Target, GTP-dependent dephospho-CoA kinase from Euryarchaeota: MMLRLTEETRDLFKKHIGRVIKGEIPYPYIEFKKSYKNEFIISVGDVVTKNLIRVGIKPDLIVIDGKSMRTKKEEFETEGYEEIRIKNPPGTITDELWEAMKRMKQKQKIFIEGEEDLASLPAILFAPPGALIIYGIPGEGIEIIEANENNKKIVRESIEKMEVKK

Starting nanobody, numbered sequentially along the chain: QLQLVESGGGLVQAGGSMRLSCAASGFGFPNYMGWHRQAPGKQRELVAKIGRLLTEYDDSVKGRFTISRDNTKNTVYLQMNSLKVEDTAVYYCAAIVYLDGQKYLYWGQGTQVTVSS

Predicted structure:
């Protein structure tokens, strides 16, 4: 079974429900670090993950698709992470991704065969209370979403409107 | 087309219980399934609905009615406890399907529930 993006669920990505830090790299990550209090971090995207590590913040859960250039430094910094590989076609949330998020762990890397963009939805839903989900806003900066009950409610409502495929 | 087949209903004394069932068949997997009711001379109103993650009840039935779903049978159930005369209505199964960017609403035929004092 698979959830597929609709116009209504696309609005979640257009309307920012979290803290937005605008600016050119590395500014958003330096600014984020000033307020970081060792919360559980889920980073979604190769660029976000790389830049968090570069400012000295190691995410607890990493979600990447590997399409950005990898460096030996990035691989070294995540050497101790438990890697799982899952399939997730563009514009979808597959059962594999859904179950991986339900069972998320510390020091885990989820490598997506496909696209990871919608991974933020189940990440917010299943994250520990107070966790931070961080992803890039193309050409703009980053968004930081706290996994509180209000945001989980918004995500549940969005997911209920996604198309169900078998 | 999605078809909804309701079962249950009938006559029950106030304070009693009754269970309604609705099986969905056909194309599409419902995002929501649920129940509406229509009393004589009144508009059809939501009673309860259940999705993948969310459940909603009308305030007048909270604590008395329980909606549940069996995804293996694509069937929704409404357990109605502590029934009152004002619960008397035709109960309609409903399903919402999002398909190809469109929202579709499907209705069952309705089943009469009569609560006597």
């Amino acid at each position: 079974m698979m959830l597929r993006l609709t116009e209504e669920t696309r609005d979640l990505f257009k309307k920012h429900i979290g803290r937005v830090i605008k600016g050119e790299i590395p500014y958003p990550y330096i600014e984020f670090k000033k307020s970081y209090k060792n919360e559980f971090i889920i980073s979604v995207g190769d660029v976000v993950t790389k830049n968090l590590i570069r400012v000295g913040i190691k995410p607890d859960l990493i979600v990447i698709d590997g399409k950005s250039m990898r460096t030996k430094k990035e691989e070294f910094e995540t050497e101790g992470y438990e890697e799982i590989r899952i399939k997730n076609p563009p514009g979808t949330i597959t059962d594999e991704l859904w179950e991986a998020m339900k069972r998320m762990k510390q020091k885990q890397k989820i490598f997506i065969e496909g696209e990871e963009d919608l991974a933020s939805l189940p990440a917010i839903l299943f994250a520990p209370p107070g966790a931070l989900i961080i992803y890039g806003i193309p050409g703009e900066g980053i968004e930081i979403i706290e996994a509180n009950e209000n945001n989980k409610k918004i995500v549940r409502e969005s997911i209920e409107k996604m198309e169900v495929k078998k | 087309q999605l078809q909804l087949v309701e079962s249950g209903g009938g006559l029950v004394q106030a304070g009693g219980s009754m269970r309604l069932s609705c099986a969905a068949s056909g194309f599409g997997f419902p995002n929501y399934m649920g129940w509406h009711r229509q009393a004589p001379g009144k508009q059809r109103e939501l009673v309860a609905k259940i999705g993948r993650l969310l459940t909603e009840y009308d305030d007048s039935v909270k604590g008395r009615f329980t909606i549940s779903r069996d995804n293996t049978k694509n069937t929704v159930y409404l357990q109605m406890n502590s029934l009152k005369v004002e619960d008397t209505a035709v109960y309609y199964c409903a399903a919402i399907v999002y398909l190809d960017g469109q929202k579709y609403l499907y209705w069952g035929q309705g089943t009469q529930v009569t609560v006597s004092s």

All structures and binding effects described here are predicted by computation, and none has been measured.

## Mutant 1: G51E

The starting nanobody is the first baseline. Its G51, in CDR2, only grazes target E160. What does G51E do to complex formation?

Complex formation is predicted to be strongly disfavoured, and no reliable binding pose emerges. Glutamate probably crowds a tight spot while bringing negative charge toward target E160. The mutation is dropped.

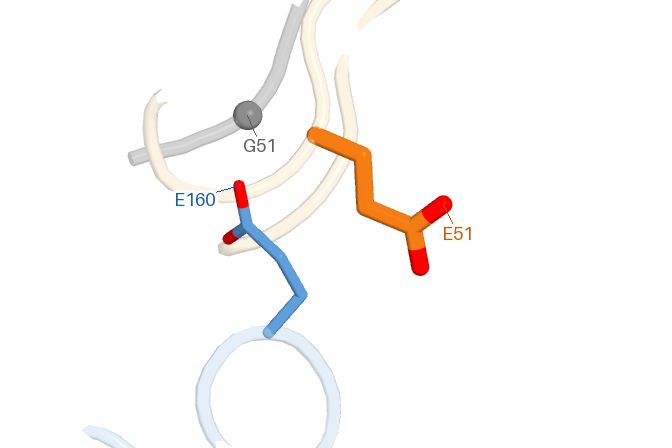
G51E near target E160, with the old side chain in gray, the new one in orange and the target in blue. These views use one predicted model apiece and draw its polar contacts as dashes; the description keeps to bonds found in a majority of the models.

## Mutant 2: F29Y/N31G/L54K

In CDR1, F29 rests against target M1, V164 and K166, and N31 hydrogen-bonds to the target backbone at E160 and M162. In CDR2, L54 lies against target R156, E157 and E160. Is F29Y/N31G/L54K predicted to bind more tightly than the baseline?

No, far less tightly, and the baseline stands. There is no dependable complex to inspect. Losing the leucine's nonpolar packing is a plausible cause, but the three effects cannot be separated.

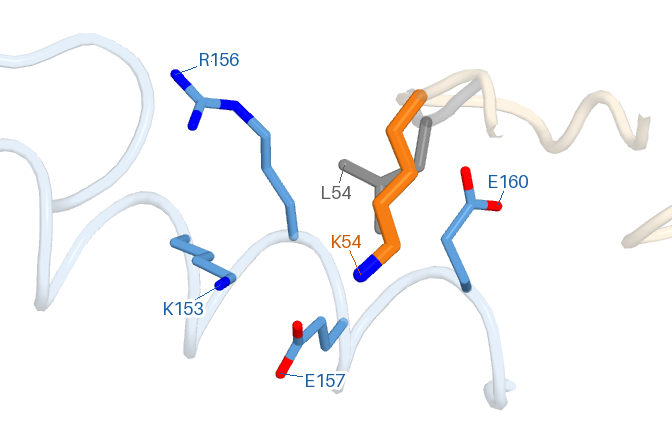
L54K with target K153, R156, E157 and E160.

## Mutant 3: Y98D

Y98, in CDR3, leans on target K161. Is Y98D better, worse or the same as the baseline for binding?

It is predicted to be far worse and is discarded. The nanobody has no convincing placement. Aspartate likely gives up the ring's broad contact surface and is repelled by nearby target glutamates.

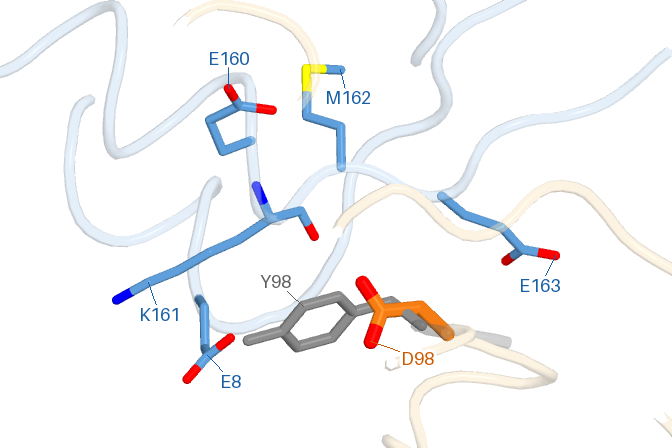
Y98D with target E8, E160, K161 and E163.

## Mutant 4: Y32R/Y98D/L99K

Y32 in CDR1 sits against target E160, while in CDR3 Y98 meets target K161 and L99 brushes target E163. Could Y32R/Y98D/L99K cost the binder some of its grip?

Yes, the predicted grip loosens greatly, so the baseline stays. No clear pose is found. Added positive charges might seem to suit this acidic surface, but here they do not rescue Y98D.

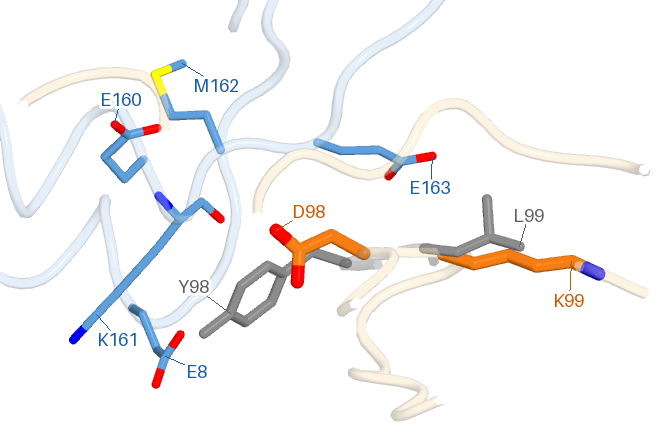
Y98D and L99K with target E8, K161 and E163.

## Mutant 5: D100N

D100, in CDR3, hydrogen-bonds through its backbone to target E163, and their negative side chains lie close together. Judge D100N: does binding drop?

No, predicted binding holds about steady, and the baseline keeps D100. Asparagine preserves the backbone bond and removes the like-charge pairing, which suggests that the repulsion costs little.

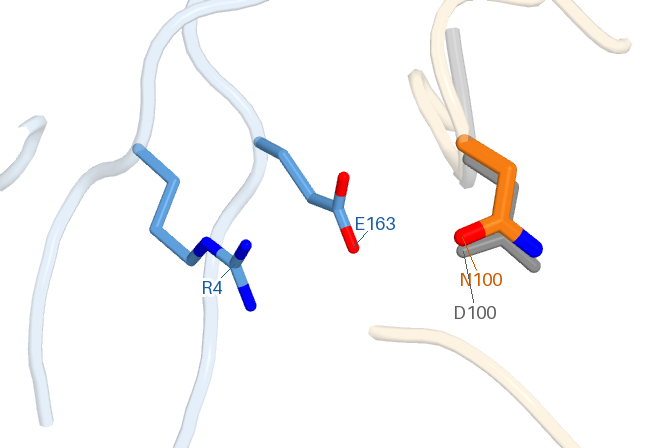
D100N with target R4 and E163.

## Mutant 6: Q102K

Q102, in CDR3, has no lasting contact with the target. How does Q102K affect complex formation?

Complex formation is predicted to be favoured, and this mutant becomes the baseline. The lysine only skims target E7, but binder Y98 gains packing against target T6 and E163, and the backbone of binder G101 now hydrogen-bonds to E163. The positive charge may help settle the loop against this acidic patch.

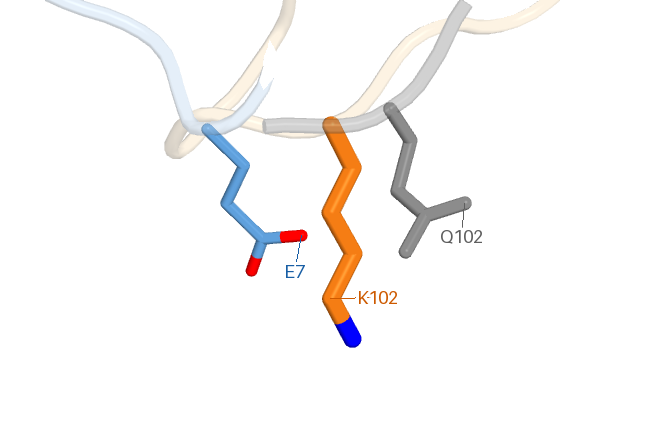
Q102K with target E7.

## Mutant 7: Y32V/L54Y/Y98T

Binder Y32 touches target E160, and binder L54 lies along the helix carrying that residue. Binder Y98 now contacts target T6, K161 and E163 and hydrogen-bonds to target E8. Is Y32V/L54Y/Y98T expected to bind more tightly than the baseline?

No, much less tightly, and it is set aside. No trustworthy pose remains. Valine and threonine may be too short to replace the rings, and tyrosine may fit poorly at 54.

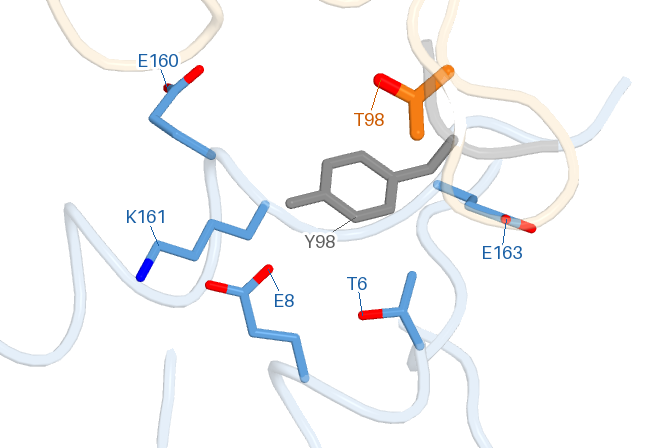
Y98T with target T6, E8, K161 and E163.

## Mutant 8: G51D/R52K/L54N

These CDR2 positions gather around target E160: G51 grazes it, and the backbones of R52 and L54 hydrogen-bond to it. Does G51D/R52K/L54N bind better than the baseline, worse, or the same?

Much worse, by prediction, and none of it is kept. The complex cannot be modelled with confidence. As with G51E, an acid near target E160 is a likely burden, and the leucine's packing is probably lost too.

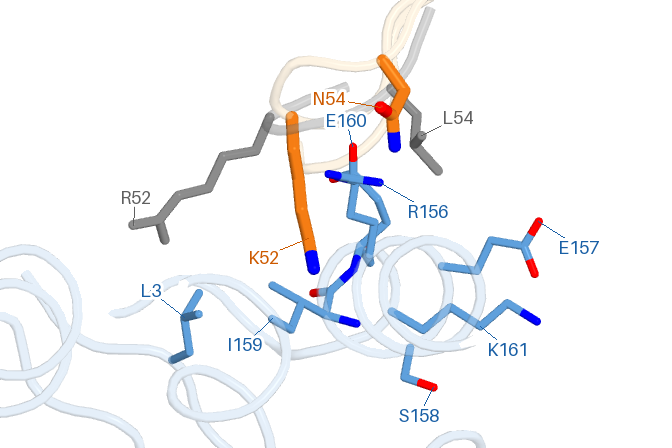
R52K and L54N with target L3, R156, E157 and E160.

## Mutant 9: N31Y/G51Y/L99F

Binder N31 bonds to the target backbone at E160 and M162, while binder G51 and L99 lightly touch target E160 and E163, respectively. Could N31Y/G51Y/L99F weaken the binder's grip?

Yes, the computed grip loosens sharply, leaving the baseline unchanged. No credible pose appears. Any of the new rings could interfere, though crowding at 51 would fit the results with both acids there.

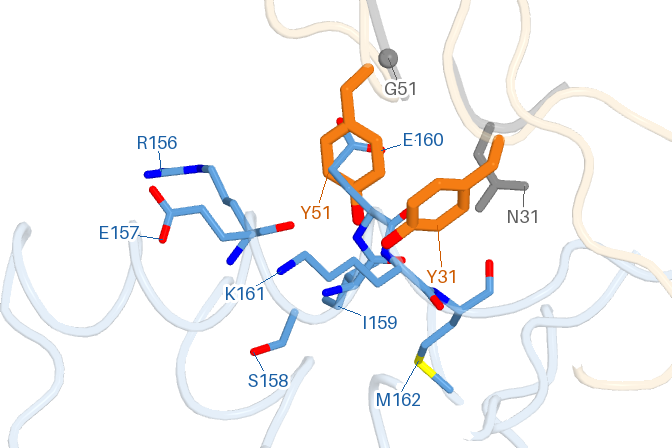
N31Y and G51Y with target residues R156 through M162.

## Mutant 10: Y98D

With K102 in the binder, Y98 reaches target T6, E8, K161 and E163. Judge Y98D in this setting: does binding drop?

Yes, predicted binding drops steeply, and tyrosine stays. Again the nanobody finds no reliable position. The added lysine apparently cannot offset trading a well-packed ring for a short acid between target E8 and E163.

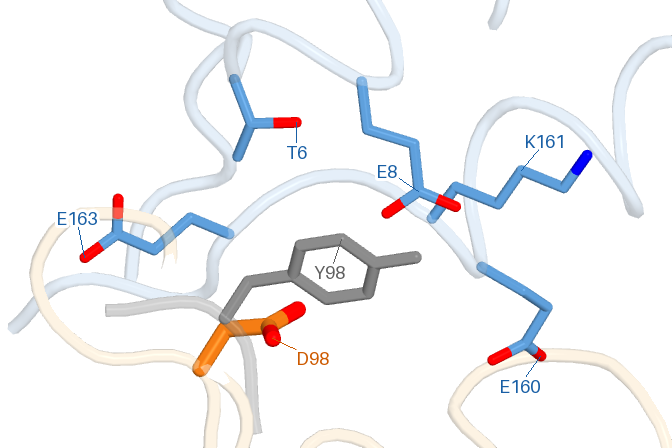
Y98D with target T6, E8, K161 and E163.

## Mutant 11: R52N/L54D/Y98I

Binder R52 and L54 hold target E160 through their backbones, and binder Y98 spans from target T6 and E8 to K161 and E163. What is the effect of R52N/L54D/Y98I on complex formation?

It is predicted to be heavily disfavoured, so the baseline remains. Without a dependable pose, the causes are conjecture: aspartate at 54 would face target E157 and E160, and an isoleucine side chain cannot hydrogen-bond to target E8.

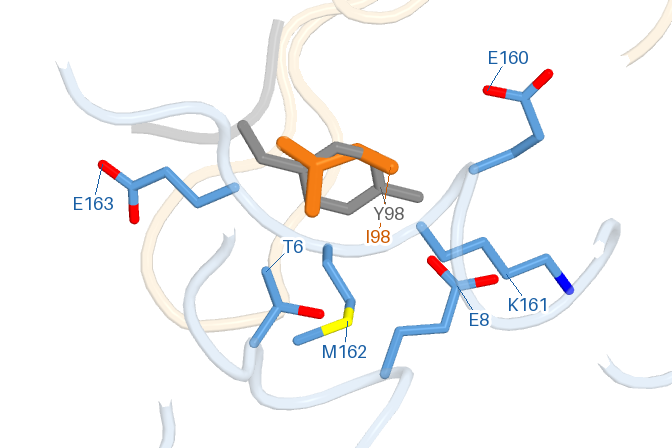
Y98I with target T6, E8, K161 and E163.

## Mutant 12: N31G/Y32F/L105D

Binder N31 bonds to the target backbone at E160 and M162, and binder Y32 rests on E160. L105, in CDR3, makes no persistent contact. Is N31G/Y32F/L105D predicted to bind more tightly than the baseline?

Yes, more tightly, and all three mutations carry forward. Binder G31 loses the hydrogen bonds, F32 still rests on target E160, and D105 stays out of steady contact. Elsewhere, binder R52 gains a hydrogen bond to the backbone of target I159 and packing against V164, while binder K103 forms a salt bridge with target E8. The loops may be settling differently, but no single mutation can take the credit.

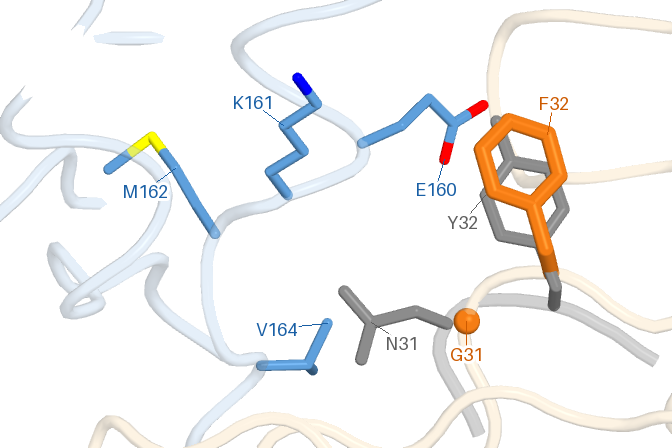
N31G and Y32F with target E160, K161, M162 and V164.

## Mutant 13: F29Y/R52L/L99I

Binder F29 and R52 both contact target V164, and R52 also hydrogen-bonds to target I159 and E160. Binder L99 brushes target E163. Is F29Y/R52L/L99I better, worse or the same as the baseline for binding?

It is predicted to be better and becomes the baseline. Binder Y29 lies against target V164 and K166, while I99 still just brushes target E163. Binder L52 loses the bond to target I159 but keeps its backbone bond to E160 and its contact with V164. Packing between binder L53 and target E160 disappears, as does binder K103's salt bridge. Leucine may suit the nonpolar surface at target V164, but the contacts alone do not explain the gain.

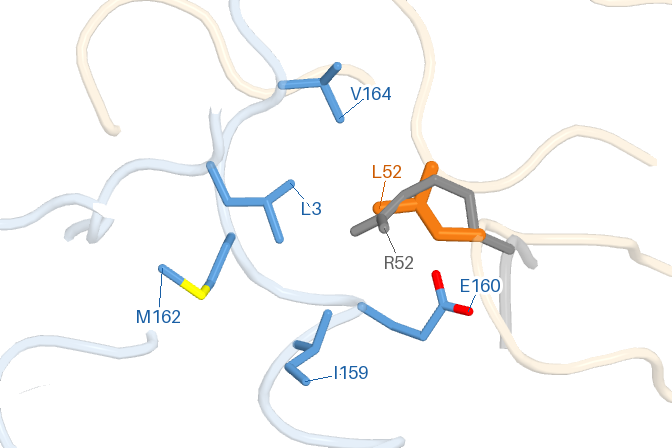
R52L with target L3, I159, E160 and V164.

## Mutant 14: L54N

Binder L54 nestles against target R156, E157 and E160, with its backbone bonded to E160. Could L54N cost the binder some grip?

Yes, the modelled grip loosens greatly, and leucine is retained. Asparagine keeps the backbone bond and the contact with target R156 but no longer packs against E157 or E160. Leucine probably covers the carbon stems of these charged residues in a way that a polar amide cannot.

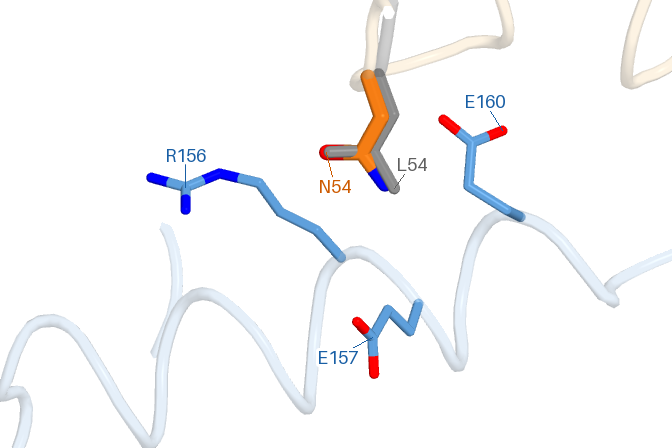
L54N with target R156, E157 and E160.

## Mutant 15: Y98L/I99V/G101A

In CDR3, Y98 presses against target T6, E8, K161 and E163, and I99 skims E163. The backbone of binder G101 hydrogen-bonds to target E163 and to the backbone of target E7. Judge Y98L/I99V/G101A: does binding fall?

Yes, predicted binding falls a long way, and the baseline holds. No convincing complex forms in the model. Leucine lacks tyrosine's reach and hydroxyl, and alanine may distort the loop at 101; either could contribute.

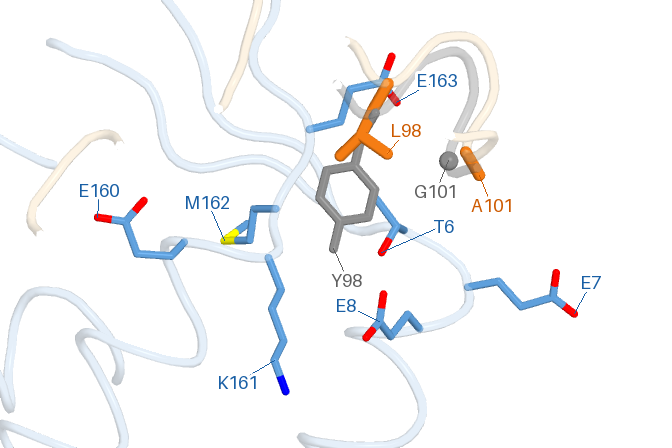
Y98L and G101A with target T6, E7, E8, K161 and E163.

## Mutant 16: Y29F/F32Y/I99E

Binder Y29 contacts target V164 and K166, F32 meets target E160, and I99 lightly touches target E163. What does Y29F/F32Y/I99E do to complex formation?

Complex formation is predicted to be strongly disfavoured, and the mutant is dropped. Binder F29 trades target K166 for M1, and Y32 still meets target E160. Binder E99 gains a salt bridge to target K165 but sits near the like-charged E163, and binder K102 loses its packing against target E7. Repulsion may be shifting CDR3, although the two reversions could share the blame.

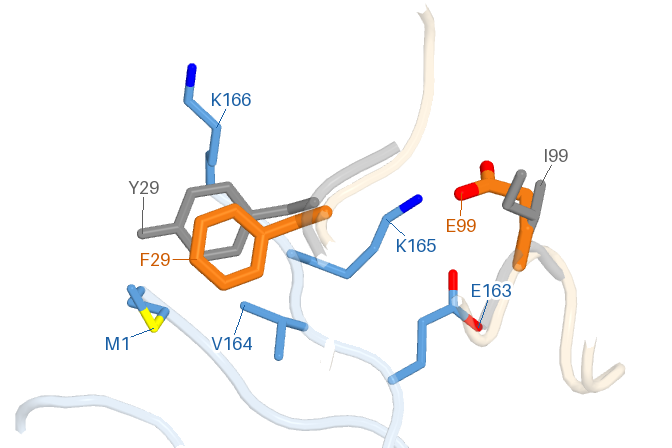
Y29F and I99E with target M1, E163, V164, K165 and K166.

## Mutant 17: F32N/Y98A/K103Y

Binder F32 lies on target E160. Binder Y98 hydrogen-bonds to target E8 amid its packing contacts, and binder K103 only just reaches E8. Is F32N/Y98A/K103Y expected to bind more tightly than the baseline?

No, far less tightly, so nothing changes. Its placement on the target is uncertain. Removing the rings at 32 and 98 likely strips away packing that a tyrosine at 103 cannot replace.

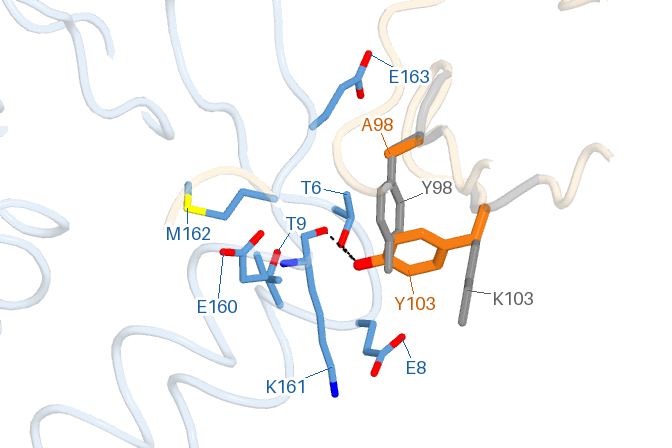
Y98A and K103Y with target T6, E8, T9, K161 and E163.

## Mutant 18: F32K/L52R/K102N

Binder F32 rests on target E160, L52 on target V164, and K102 on target E7. For binding, is F32K/L52R/K102N better than the baseline, worse, or the same?

It is predicted to be much worse and is not adopted. Binder K32 still touches target E160. Binder R52 keeps its backbone bond to E160 but meets target L3 in place of V164, and binder N102 has no stable contact. Losing the positive charge near target E7 is a plausible factor, given the Q102K result, though it is not isolated here.

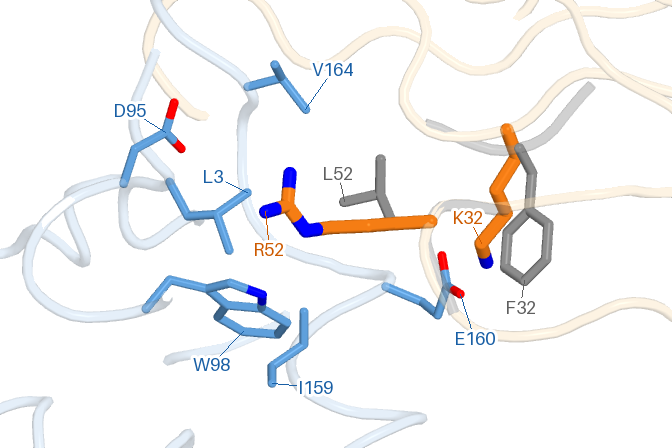
L52R and F32K with target L3, I159, E160 and V164.

## What the predictions favour

The best design overall is mutant 13, which carries F29Y/N31G/Y32F/R52L/L99I/Q102K/L105D. It is predicted to bind far better than the starting nanobody, with moderate confidence in the modelled interface.

Final sequence: QLQLVESGGGLVQAGGSMRLSCAASGFGYPGFMGWHRQAPGKQRELVAKIGLLLTEYDDSVKGRFTISRDNTKNTVYLQMNSLKVEDTAVYYCAAIVYIDGKKYDYWGQGTQVTVSS

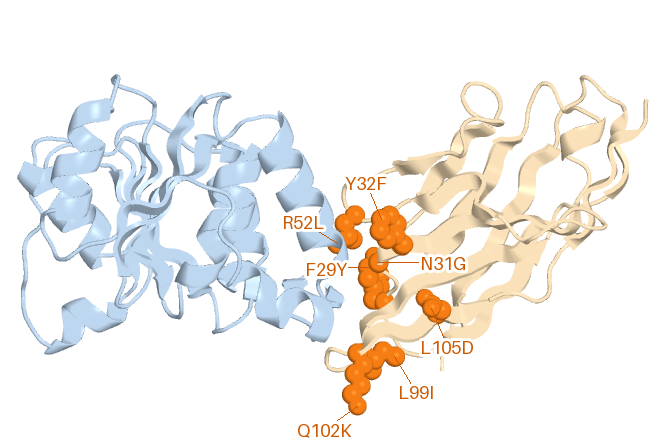
The final complex, with the target in pale blue, the binder in pale orange and side chains that differ from the start as orange spheres.

The predictions favour a binder that holds the target helix around E160 with CDR2. The backbones of binder residues 52 to 54 hydrogen-bond to E160, while their leucine side chains cover target W98, R156, E157, I159 and V164. Leucine at 54 and glycine at 51 have the most direct support, since a single substitution at either is very costly.

In CDR3, the predictions favour tyrosine at 98, bridging target T6 and E8 to K161 and E163, and lysine at 102 beside target E7. Binder residues 100 and 101 contribute backbone hydrogen bonds, with aspartate and asparagine about equal at 100. In CDR1, the best design places aromatic rings at 29 and 32, against target V164 and E160 respectively, though these positions change only in combinations.

The changes to avoid are replacing binder Y98, putting a polar residue at 54 and adding bulk or an acid at 51. An acid at 99 is also suspect. Although the site is rich in glutamate, positive charge is no general remedy, and much of the predicted binding appears to rest on close packing and backbone hydrogen bonds.